The target was a sulfotransferase family protein from Methyloceanibacter marginalis, or possibly one domain of it.

Target sequence: MNKTGTTSLTEALRALGFNAFHWGGQTVTDLVAEALKNGRPLLEGLDPTLDAFSDVHILARNYELLDEQYPGSKFILTVRPIDSWIQSRTKHVLLNRERKTAGTYSGKFLEVDEDGWRAEWRQRVDGARAYFEGRDDFLEIDLTAGLGWDPLCTFLGRPTPKQEFPAANSALDRRKKVLAEAELDKEARETAAEKW

The binder was a nanobody (VHH) of 122 residues, numbered here sequentially along the chain.

Starting sequence: QVQLVESGGGLVQAGASLRLSCAASGSSLSSRVIVMGWYRQAPGKQRELVAAITSRRGIANYADSVKGRFTISRDRAKNMVYLQMNSLKPEDTAVYYCNFLYRKGGESELSWGQGTQVTVSS

Predicted structure:
Amino acid sequence: MNKTGTTSLTEALRALGFNAFHWGGQTVTDLVAEALKNGRPLLEGLDPTLDAFSDVHILARNYELLDEQYPGSKFILTVRPIDSWIQSRTKHVLLNRERKTAGTYSGKFLEVDEDGWRAEWRQRVDGARAYFEGRDDFLEIDLTAGLGWDPLCTFLGRPTPKQEFPAANSALDRRKKVLAEAELDKEARETAAEKW
Amino acid sequence: QVQLVESGGGLVQAGASLRLSCAASGSSLSSRVIVMGWYRQAPGKQRELVAAITSRRGIANYADSVKGRFTISRDRAKNMVYLQMNSLKPEDTAVYYCNFLYRKGGESELSWGQGTQVTVSS
């Protein structure tokens, strides 16, 4: 599965009745960074009606602090097998190179760093697994394996919606491509728990 | 593989009570369980969540249709989950399934029982 795993989770959470925030650019990052710098609750400056967060990297990196600041929160780590994740990032680099040649991408995600990416995957995934060991408020899932409603609804204690579980983005959606660089960056920023 | 067996179903009159039990088997399971739940499916309808309980903290959630009448509980040491069903109504007639959400190797896995019939006559 590619970056669409976090998009599918966000759509699923909204269907379950959460006011879910999915990656919202630098403004949210700046508000959280300011709270972090000043030792204040990380969500303090955000819309107080938000009750789920997906693909927000600065929150995902600080799951230990979020756990401390917001007792009763639940954490979901969406994970892909390491080789599949490496392949997805490699495809994104190749796409960005094509887009740069075409003049439609000006970012810096242009080089394959497989060894560094493997180390990053292990550090993030193993770190979350160790921190949440034995906990009943942490769910690790592989959305690429066809996760449906049942595990998610059981974990959250919510009724199954009458709609189908949200599908990954289609190949057609990917051909609208101006957003491709954000897609892979979003896979490094997931729910209120550390993603990788 | 975790296996689950439900028991306690049967035919009762409206207003009666039943207690469902679900036993799970598996090596080192009690430390790996995250959430346990009860679902039900009436003929021609979609399977629906009735109640779920978190393993370690015991926090319960209920479908609106059963709040105040049903109580979910668990025994972590025995890998058991229970559903006490009071003030039963004909609308509660369904096959009841338990499930366990648990860790296996670092990923989460969901297992289901085979179901137990509950029939409530008017």
């Amino acid at each position: 599965m590619n970056k669409t795993g976090t998009t599918s989770l966000t759509e699923a959470l909204r269907a379950l009745g959460f006011n879910a925030f999915h990656w919202g650019g630098q403004t949210v990052t700046d508000l959280v960074a300011e709270a972090l710098k000043n030792g204040r609750p990380l969500l303090e400056g955000l819309d107080p009606t938000l009750d789920a967060f997906s693909d927000v990297h600065i929150l995902a990196r600080n799951y230990e602090l979020l756990d401390e600041q917001y007792p009763g929160s639940k954490f979901i780590l969406t994970v892909r097998p390491i080789d599949s994740w490496i392949q997805s990032r490699t495809k994104h680099v190749l796409l960005n190179r094509e887009r740069k040649t075409a003049g439609t991408y000006s970012g810096k995600f242009l080089e394959v760093d497989e060894d560094g990416w493997r180390a990053e995957w292990r550090q993030r995934v193993d770190g979350a697994r160790a921190y949440f060991e034995g906990r009943d408020d942490f769910l690790e899932i592989d959305l690429t394996a066809g996760l449906g409603w049942d595990p998610l609804c059981t974990f959250l204690g919510r009724p199954t919606p009458k709609q189908e579980f949200p599908a990954a983005n289609s190949a057609l959606d990917r051909r609208k491509k101006v957003l491709a660089e954000a897609e892979l960056d979003k896979e490094a920023r997931e729910t209120a728990a550390e993603k990788w | 593989q975790v296996q689950l067996v439900e028991s306690g179903g049967g035919l009762v009159q409206a207003g009666a009570s039943l207690r469902l039990s679900c036993a799970a088997s598996g090596s080192s399971l009690s430390s790996r369980v995250i959430v346990m739940g009860w679902y039900r499916q009436a003929p021609g309808k979609q399977r629906e969540l009735v109640a779920a309980i978190t393993s370690r903290r015991g926090i319960a959630n209920y479908a609106d249709s059963v709040k105040g009448r049903f109580t979910i509980s668990r025994d972590r040491a025995k890998n058991m989950v229970y559903l006490q069903m009071n003030s039963l109504k004909p609308e509660d007639t369904a096959v009841y399934y338990c499930n366990f959400l648990y860790r296996k190797g670092g990923e989460s896995e969901l297992s289901w029982g085979q179901g137990t019939q509950v029939t409530v006559s008017s």

The site on the target ran from a loop around Asp136, through a short strand at Phe138 to Glu140, to a helix spanning Asp150 to Leu156 and the loop beyond it. The nanobody met this surface with all three CDRs and part of its framework.

All structures and effects on binding here were computed, not measured. Each variant carried one substitution and was compared with the working design, the best so far, which changed only when a variant surpassed it.

## Val35 to Ala

The predicted interaction with the target benefited from changing Val35 to Ala in CDR1. Valine had rested against the target's Thr154 and Phe155, whereas alanine reached only Thr154. In the binder's framework, Tyr39 gained a hydrogen bond to the backbone of target Asp150 and Leu49 reached target Pro159, although binder Arg57 lost its salt bridge to Asp137. The smaller side chain may have let the framework settle closer to the helix. This variant became the working design.

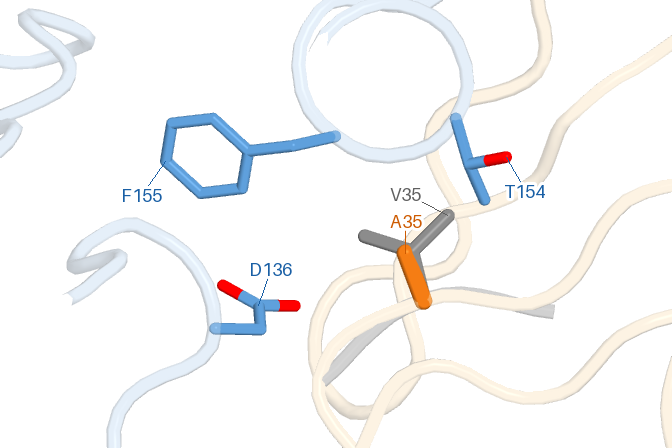
Val35 to Ala near Asp136, Thr154 and Phe155, with the old side chain in gray, the new one in orange and target residues in blue. Here and below, any dashes link polar atoms that lie close in one sampled model; the description keeps to bonds found in a majority of the models.

## Ala35 to Gln

Should Ala35 become Gln, the model indicated, recognition of the target would deteriorate sharply. Alanine had sat against the target's Thr154, but with glutamine the complex could not be placed reliably, leaving no contacts to interpret. Together with the valine result, this suggested a tight space suited to a small side chain. Ala35 stayed.

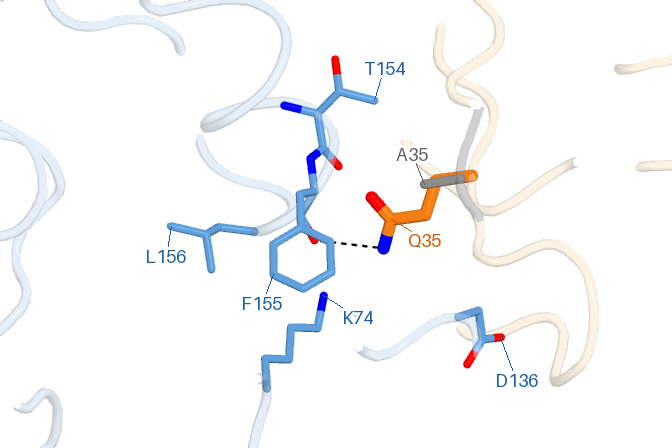
Ala35 to Gln, with the target's Lys74, Asp136, Thr154, Phe155 and Leu156.

## Ser108 to Arg

According to the model, Ser108 to Arg in CDR3 left the interface about as strong as before. Serine had hydrogen bonded to the backbone of target Glu140, through its own main chain as well. Arginine gave up that bonding and lay against the target's Leu139 and Pro151. Its long aliphatic stem may have recovered in nonpolar contact what was lost, and it was not adopted.

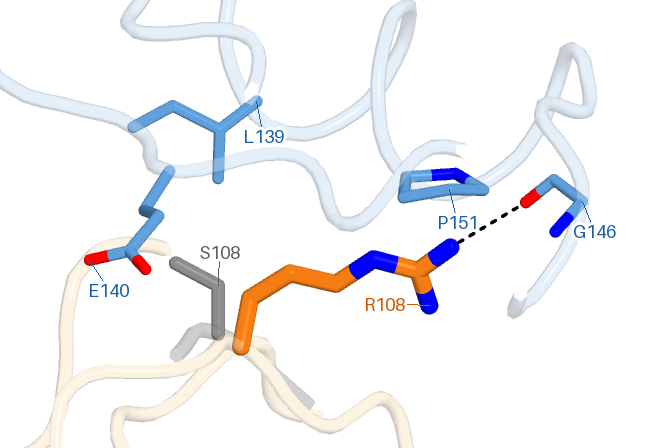
Ser108 to Arg beside the target's Leu139, Glu140 and Pro151.

## Thr54 to Arg

Relative to the working design, Thr54 to Arg in CDR2 gave an equivalent predicted binder. Threonine had touched and hydrogen bonded to the target's Asp136. Arginine formed a salt bridge with that aspartate, bonded to its backbone and reached Asp137, with which binder Arg57 also paired again. However, it also brought its positive charge up against target Lys74, and that repulsion plausibly cancelled the gains. Thr54 was kept.

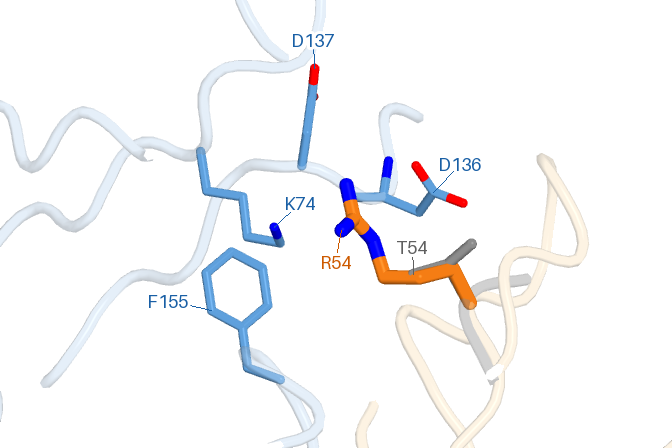
Thr54 to Arg among the target's Lys74, Asp136 and Asp137.

## Arg103 to Ile

The modelled interaction suffered badly when Arg103 in CDR3 became Ile. Arginine had donated hydrogen bonds to the backbone of the target's Arg135 and Phe138. Isoleucine, shorter and without side-chain donors, made no lasting contact, and the return of the salt bridge from binder Arg57 to Asp137 did not compensate.

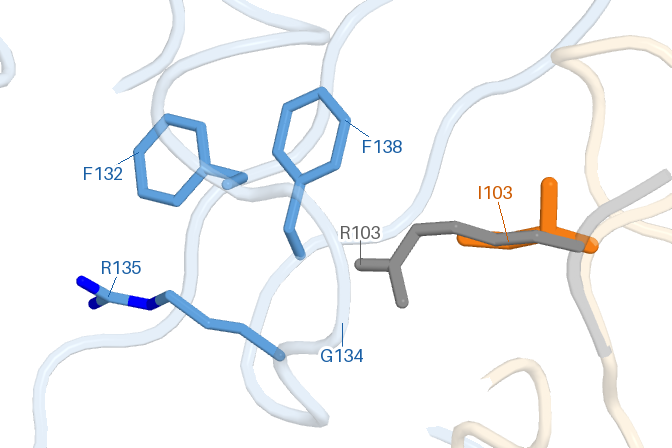
Arg103 to Ile near the target's Phe132, Gly134, Arg135 and Phe138.

## Asn61 to Gln

With Asn61 changed to Gln in CDR2, recognition was expected to deteriorate. Both amides lay against the target's Gly157, and the only other difference was that binder Arg57 lost touch with Asp137. The extra methylene may have nudged CDR2 out of place, but the contacts did not explain the loss well.

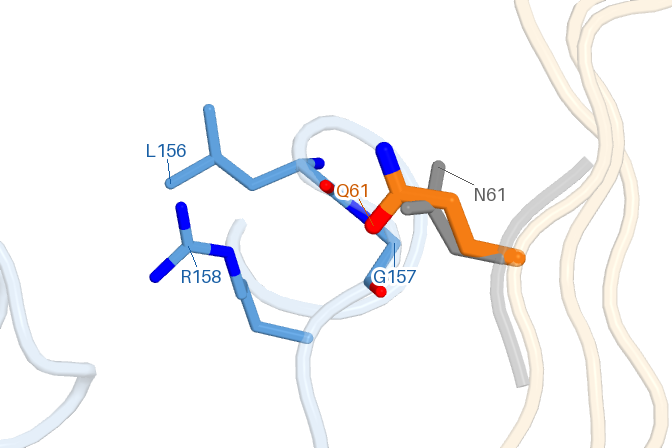
Asn61 to Gln alongside the target's Leu156, Gly157 and Arg158.

## Arg103 to Gln

The model found that Arg103 to Gln weakened the interface. Glutamine hydrogen bonded to the target's Glu140 in place of the backbone of Arg135 and Phe138, and binder Arg57 regained its salt bridge to Asp137. Keeping a polar contact perhaps made this less costly than isoleucine, but the neutral amide did not reproduce arginine's hold.

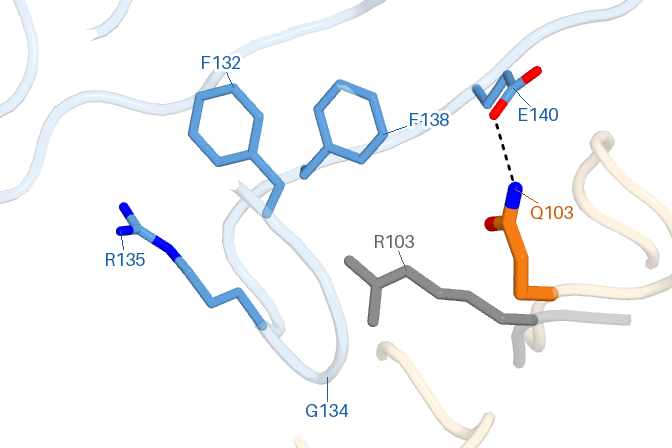
Arg103 to Gln, with the target's Arg135, Phe138 and Glu140.

## Ser31 to Asp

Ser31 to Asp in CDR1 made the nanobody neither a better nor a poorer binder in the prediction. Either residue only grazed the target's Gly134, so the new negative charge apparently had little to attract or repel. Ser31 remained.

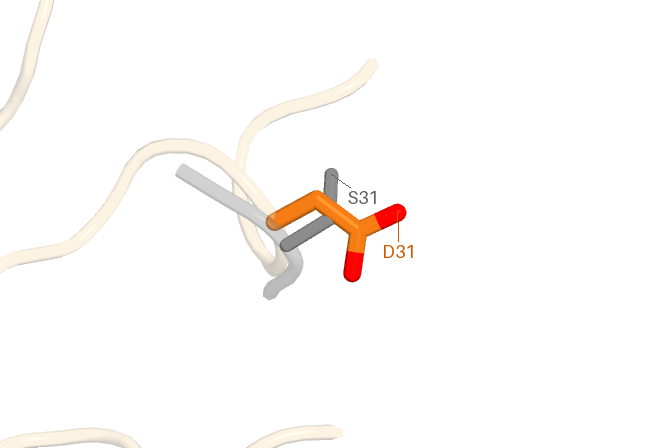
Ser31 to Asp, with no target residue near enough to be drawn.

## Arg103 to Tyr

The computed interaction suffered heavily in the Arg103 to Tyr variant. Tyrosine leaned on the target's Phe138 and kept a hydrogen bond to its backbone, but lost the link to Arg135. A new bond from the backbone of binder Gly106 to target Arg129 did not rescue it. A rigid ring with a hydroxyl seemed a poor stand-in for a flexible, charged group that could span both backbone positions.

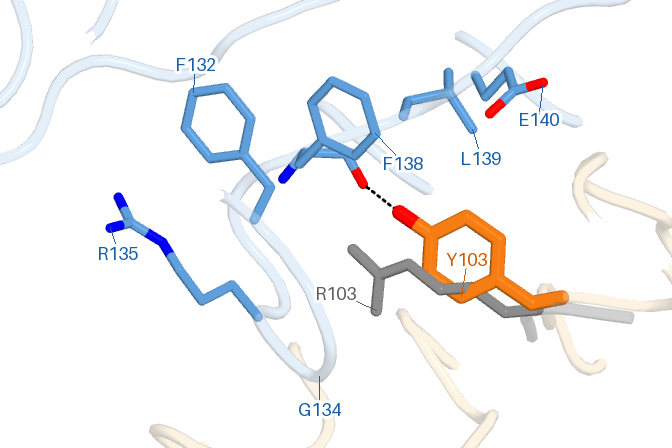
Arg103 to Tyr beside the target's Arg135, Phe138, Leu139 and Glu140.

## Arg103 to Glu

Were Arg103 replaced by Glu, predicted recognition would fall steeply. The bonds to the target's Arg135 and Phe138 disappeared, and glutamate merely brushed Gly134. A carboxylate cannot donate hydrogen bonds to backbone carbonyls, which probably accounted for much of the loss. Binder Arg56 reached Gly134 and Gly106 again bonded to Arg129, without making up the difference.

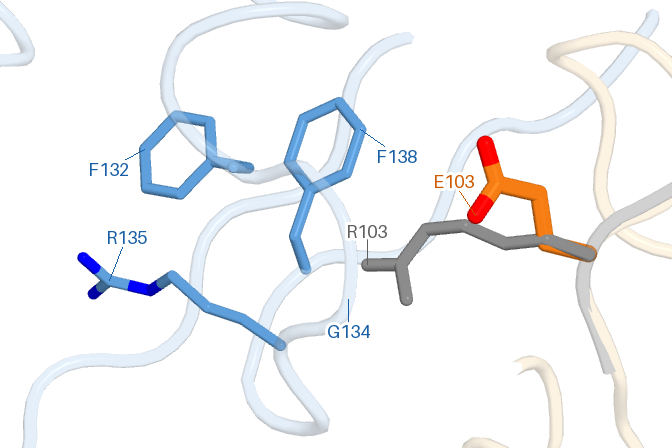
Arg103 to Glu near the target's Gly134, Arg135 and Phe138.

## Glu107 to Arg

In the model, Glu107 to Arg in CDR3 strengthened the interface. Glutamate had only skimmed the target's Arg129 and Glu140, and arginine only skimmed Glu140, while the backbone of binder Gly106 gained a hydrogen bond to Arg129. That bond had also appeared in much weaker variants, so it was no guarantee of improvement. Charge offered a plausible reason: Glu107 had sat close to target Asp142 in the starting model, and a positive residue should suit the neighbourhood of Glu140 and Asp142 better. The substitution joined Ala35 in the working design.

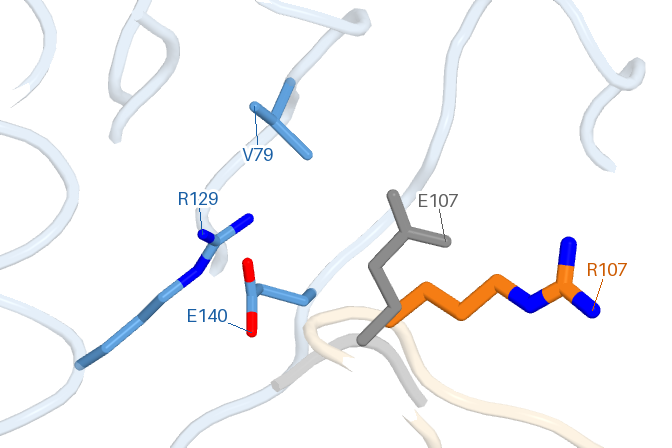
Glu107 to Arg, with the target's Val79, Arg129 and Glu140.

## Gly106 to Tyr

Against the updated working design, Gly106 to Tyr in CDR3 was predicted to bind equally well. Glycine's backbone hydrogen bond to target Arg129 gave way to contact between the tyrosine and that arginine. Aromatic rings pair readily with arginine, and the exchange looked roughly even, so Gly106 was retained.

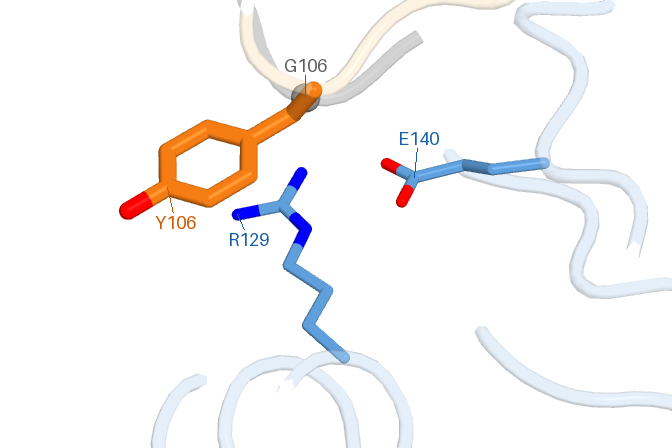
Gly106 to Tyr next to the target's Arg129 and Glu140.

## Ala52 to Lys

The predicted interaction suffered severely with Ala52 changed to Lys in CDR2. Alanine had been tucked against the target's Thr154, and the lysine variant yielded no trustworthy binding arrangement. As at position 35, there was probably no room for a long polar side chain, and the nearby target Lys74 may have made a positive charge less welcome still.

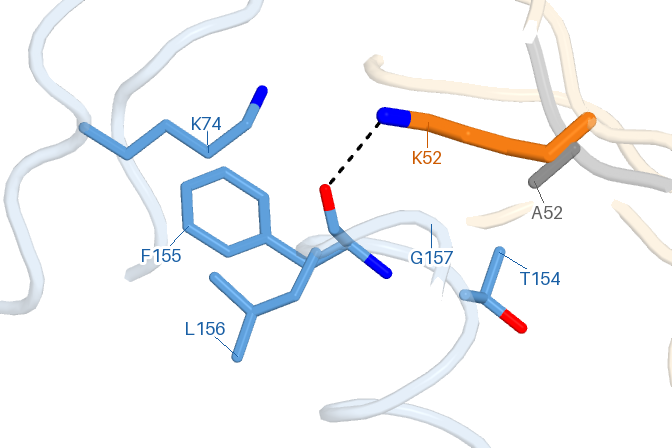
Ala52 to Lys, with the target's Lys74, Thr154, Phe155 and Gly157.

## Ser55 to Ala

With Ser55 changed to Ala in CDR2, recognition was expected to continue unaltered. Both residues made only glancing contact with the target's Asp136, so the hydroxyl appeared to contribute little. The working design kept its serine.

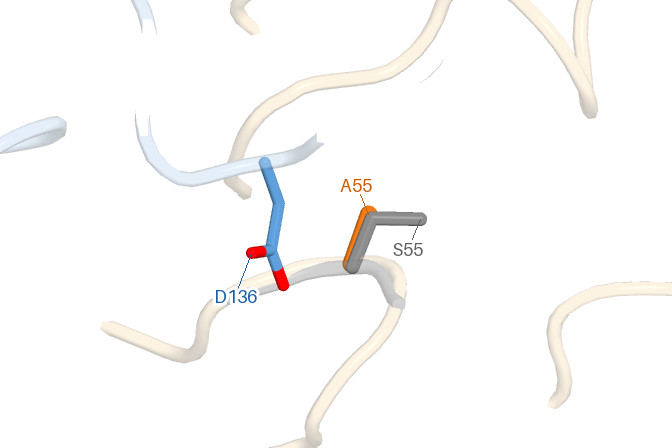
Ser55 to Ala near the target's Asp136.

## Ser30 to Ile

The model indicated that Ser30 to Ile in CDR1 left the strength of the interface essentially intact. Neither residue engaged the target consistently, so the added hydrophobic surface had nothing to cover. Binder Arg107 came into contact with target Asp142, with no clear benefit, and Ser30 stayed.

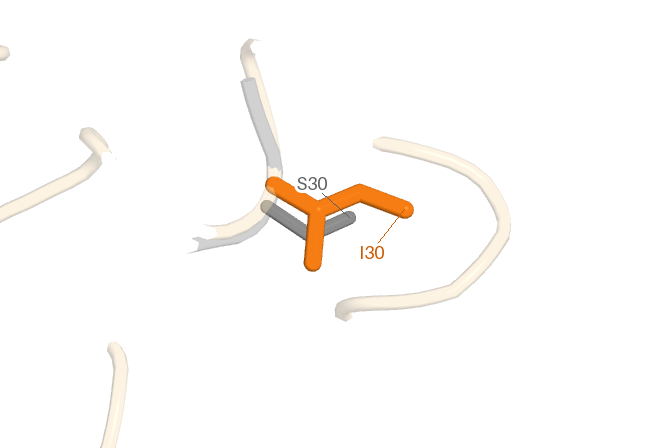
Ser30 to Ile, with no target residue within drawing range.

## Ser55 to Pro

Compared with the working design, Ser55 to Pro gave a poorer predicted binder. Proline pressed more closely on the target's Asp136 than serine had, but binder Arg57 lost its close contact and salt bridge with that residue, and Ala52 came away from target Thr154. Since alanine had been tolerated, the likely cause was proline's constrained backbone reshaping CDR2.

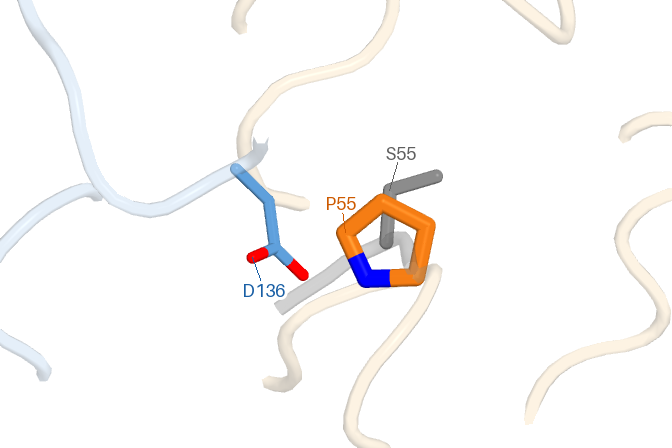
Ser55 to Pro beside the target's Asp136.

## Ser108 to Trp

The modelled interaction suffered in the Ser108 to Trp variant. Tryptophan traded the hydrogen bonding with target Glu140 for contact with Leu139, Leu147 and Pro151. Arginine had made a similar trade without penalty, but here binder Leu101 also left Leu139, Gly106 lost its bond to Arg129, and Arg57 exchanged close contact with Asp136 for a salt bridge to Asp137. The bulky, rigid ring probably displaced the rest of CDR3.

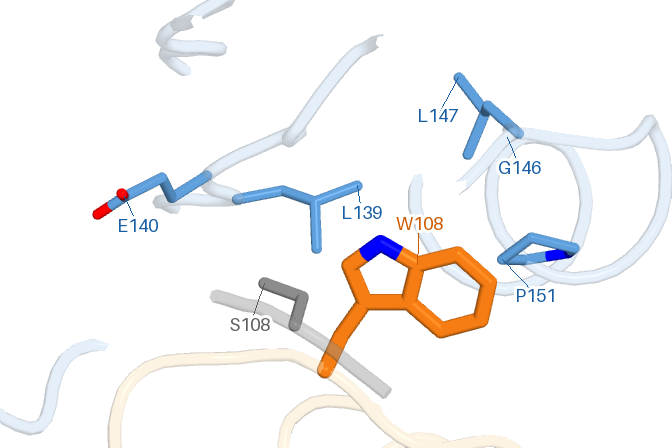
Ser108 to Trp among the target's Leu139, Glu140, Leu147 and Pro151.

## Arg103 to Pro

On changing Arg103 to Pro, recognition was predicted to deteriorate. Proline, with no donor to offer, lost the bonds to the backbone of target Arg135 and Phe138 and found no stable contact of its own. Binder Leu110 reached target Thr154, while Arg57 loosened against Asp136. The contacts did not show why the penalty was smaller than for isoleucine, though the working design had changed in between.

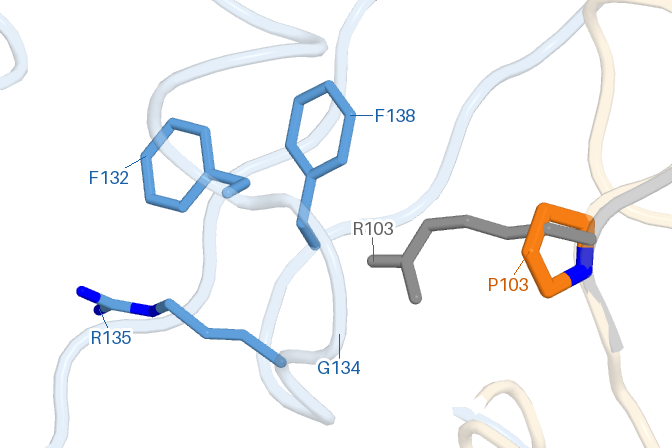
Arg103 to Pro near the target's Phe132, Gly134, Arg135 and Phe138.

## What the target favored

The best design overall carried Val35 to Ala and Glu107 to Arg. It was predicted to bind far better than the starting nanobody, with a confidently modelled interface.

Final sequence: QVQLVESGGGLVQAGASLRLSCAASGSSLSSRVIAMGWYRQAPGKQRELVAAITSRRGIANYADSVKGRFTISRDRAKNMVYLQMNSLKPEDTAVYYCNFLYRKGGRSELSWGQGTQVTVSS

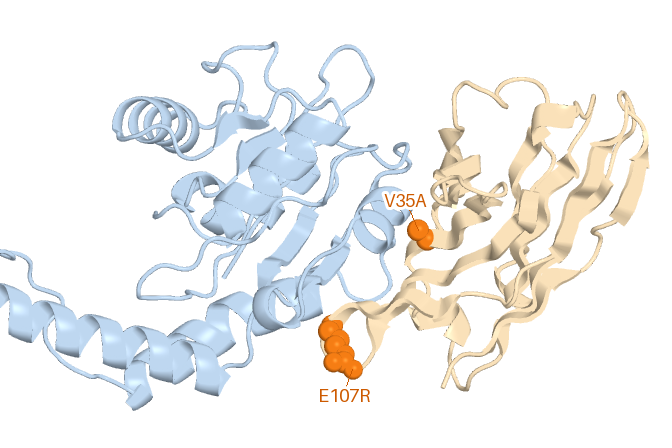
The final complex, with the target in pale blue, the binder in pale orange and the side chains that differ from the start, Ala35 and Arg107, as orange spheres.

The predictions favored a close fit over the target's helix, with small residues at binder positions 35 and 52 facing Thr154. Around them, the binder's Tyr39 and Asn99 hydrogen bonded to Thr154, Arg47 paired with Asp150, and Ile34, Leu49, Leu101, Leu110 and Trp112 supplied nonpolar contact, although these surrounding residues were never varied.

Along the target's loop and strand, the predictions favored hydrogen bond donors and well-placed positive charge. Binder Arg103 outperformed every replacement tried, apparently by holding the backbone of both Arg135 and Phe138. Arginine was preferred to glutamate at 107, near the target's acidic residues, while Thr54, Arg56 and Arg57 surrounded target Asp136. Extra positive charge at 54, close to target Lys74, brought no net gain, nor did the changes at peripheral positions 30 and 31.

The changes to avoid, on these predictions, were long side chains at 35 or 52, replacement of Arg103, glutamine at 61, proline at 55 and a bulky ring at 108.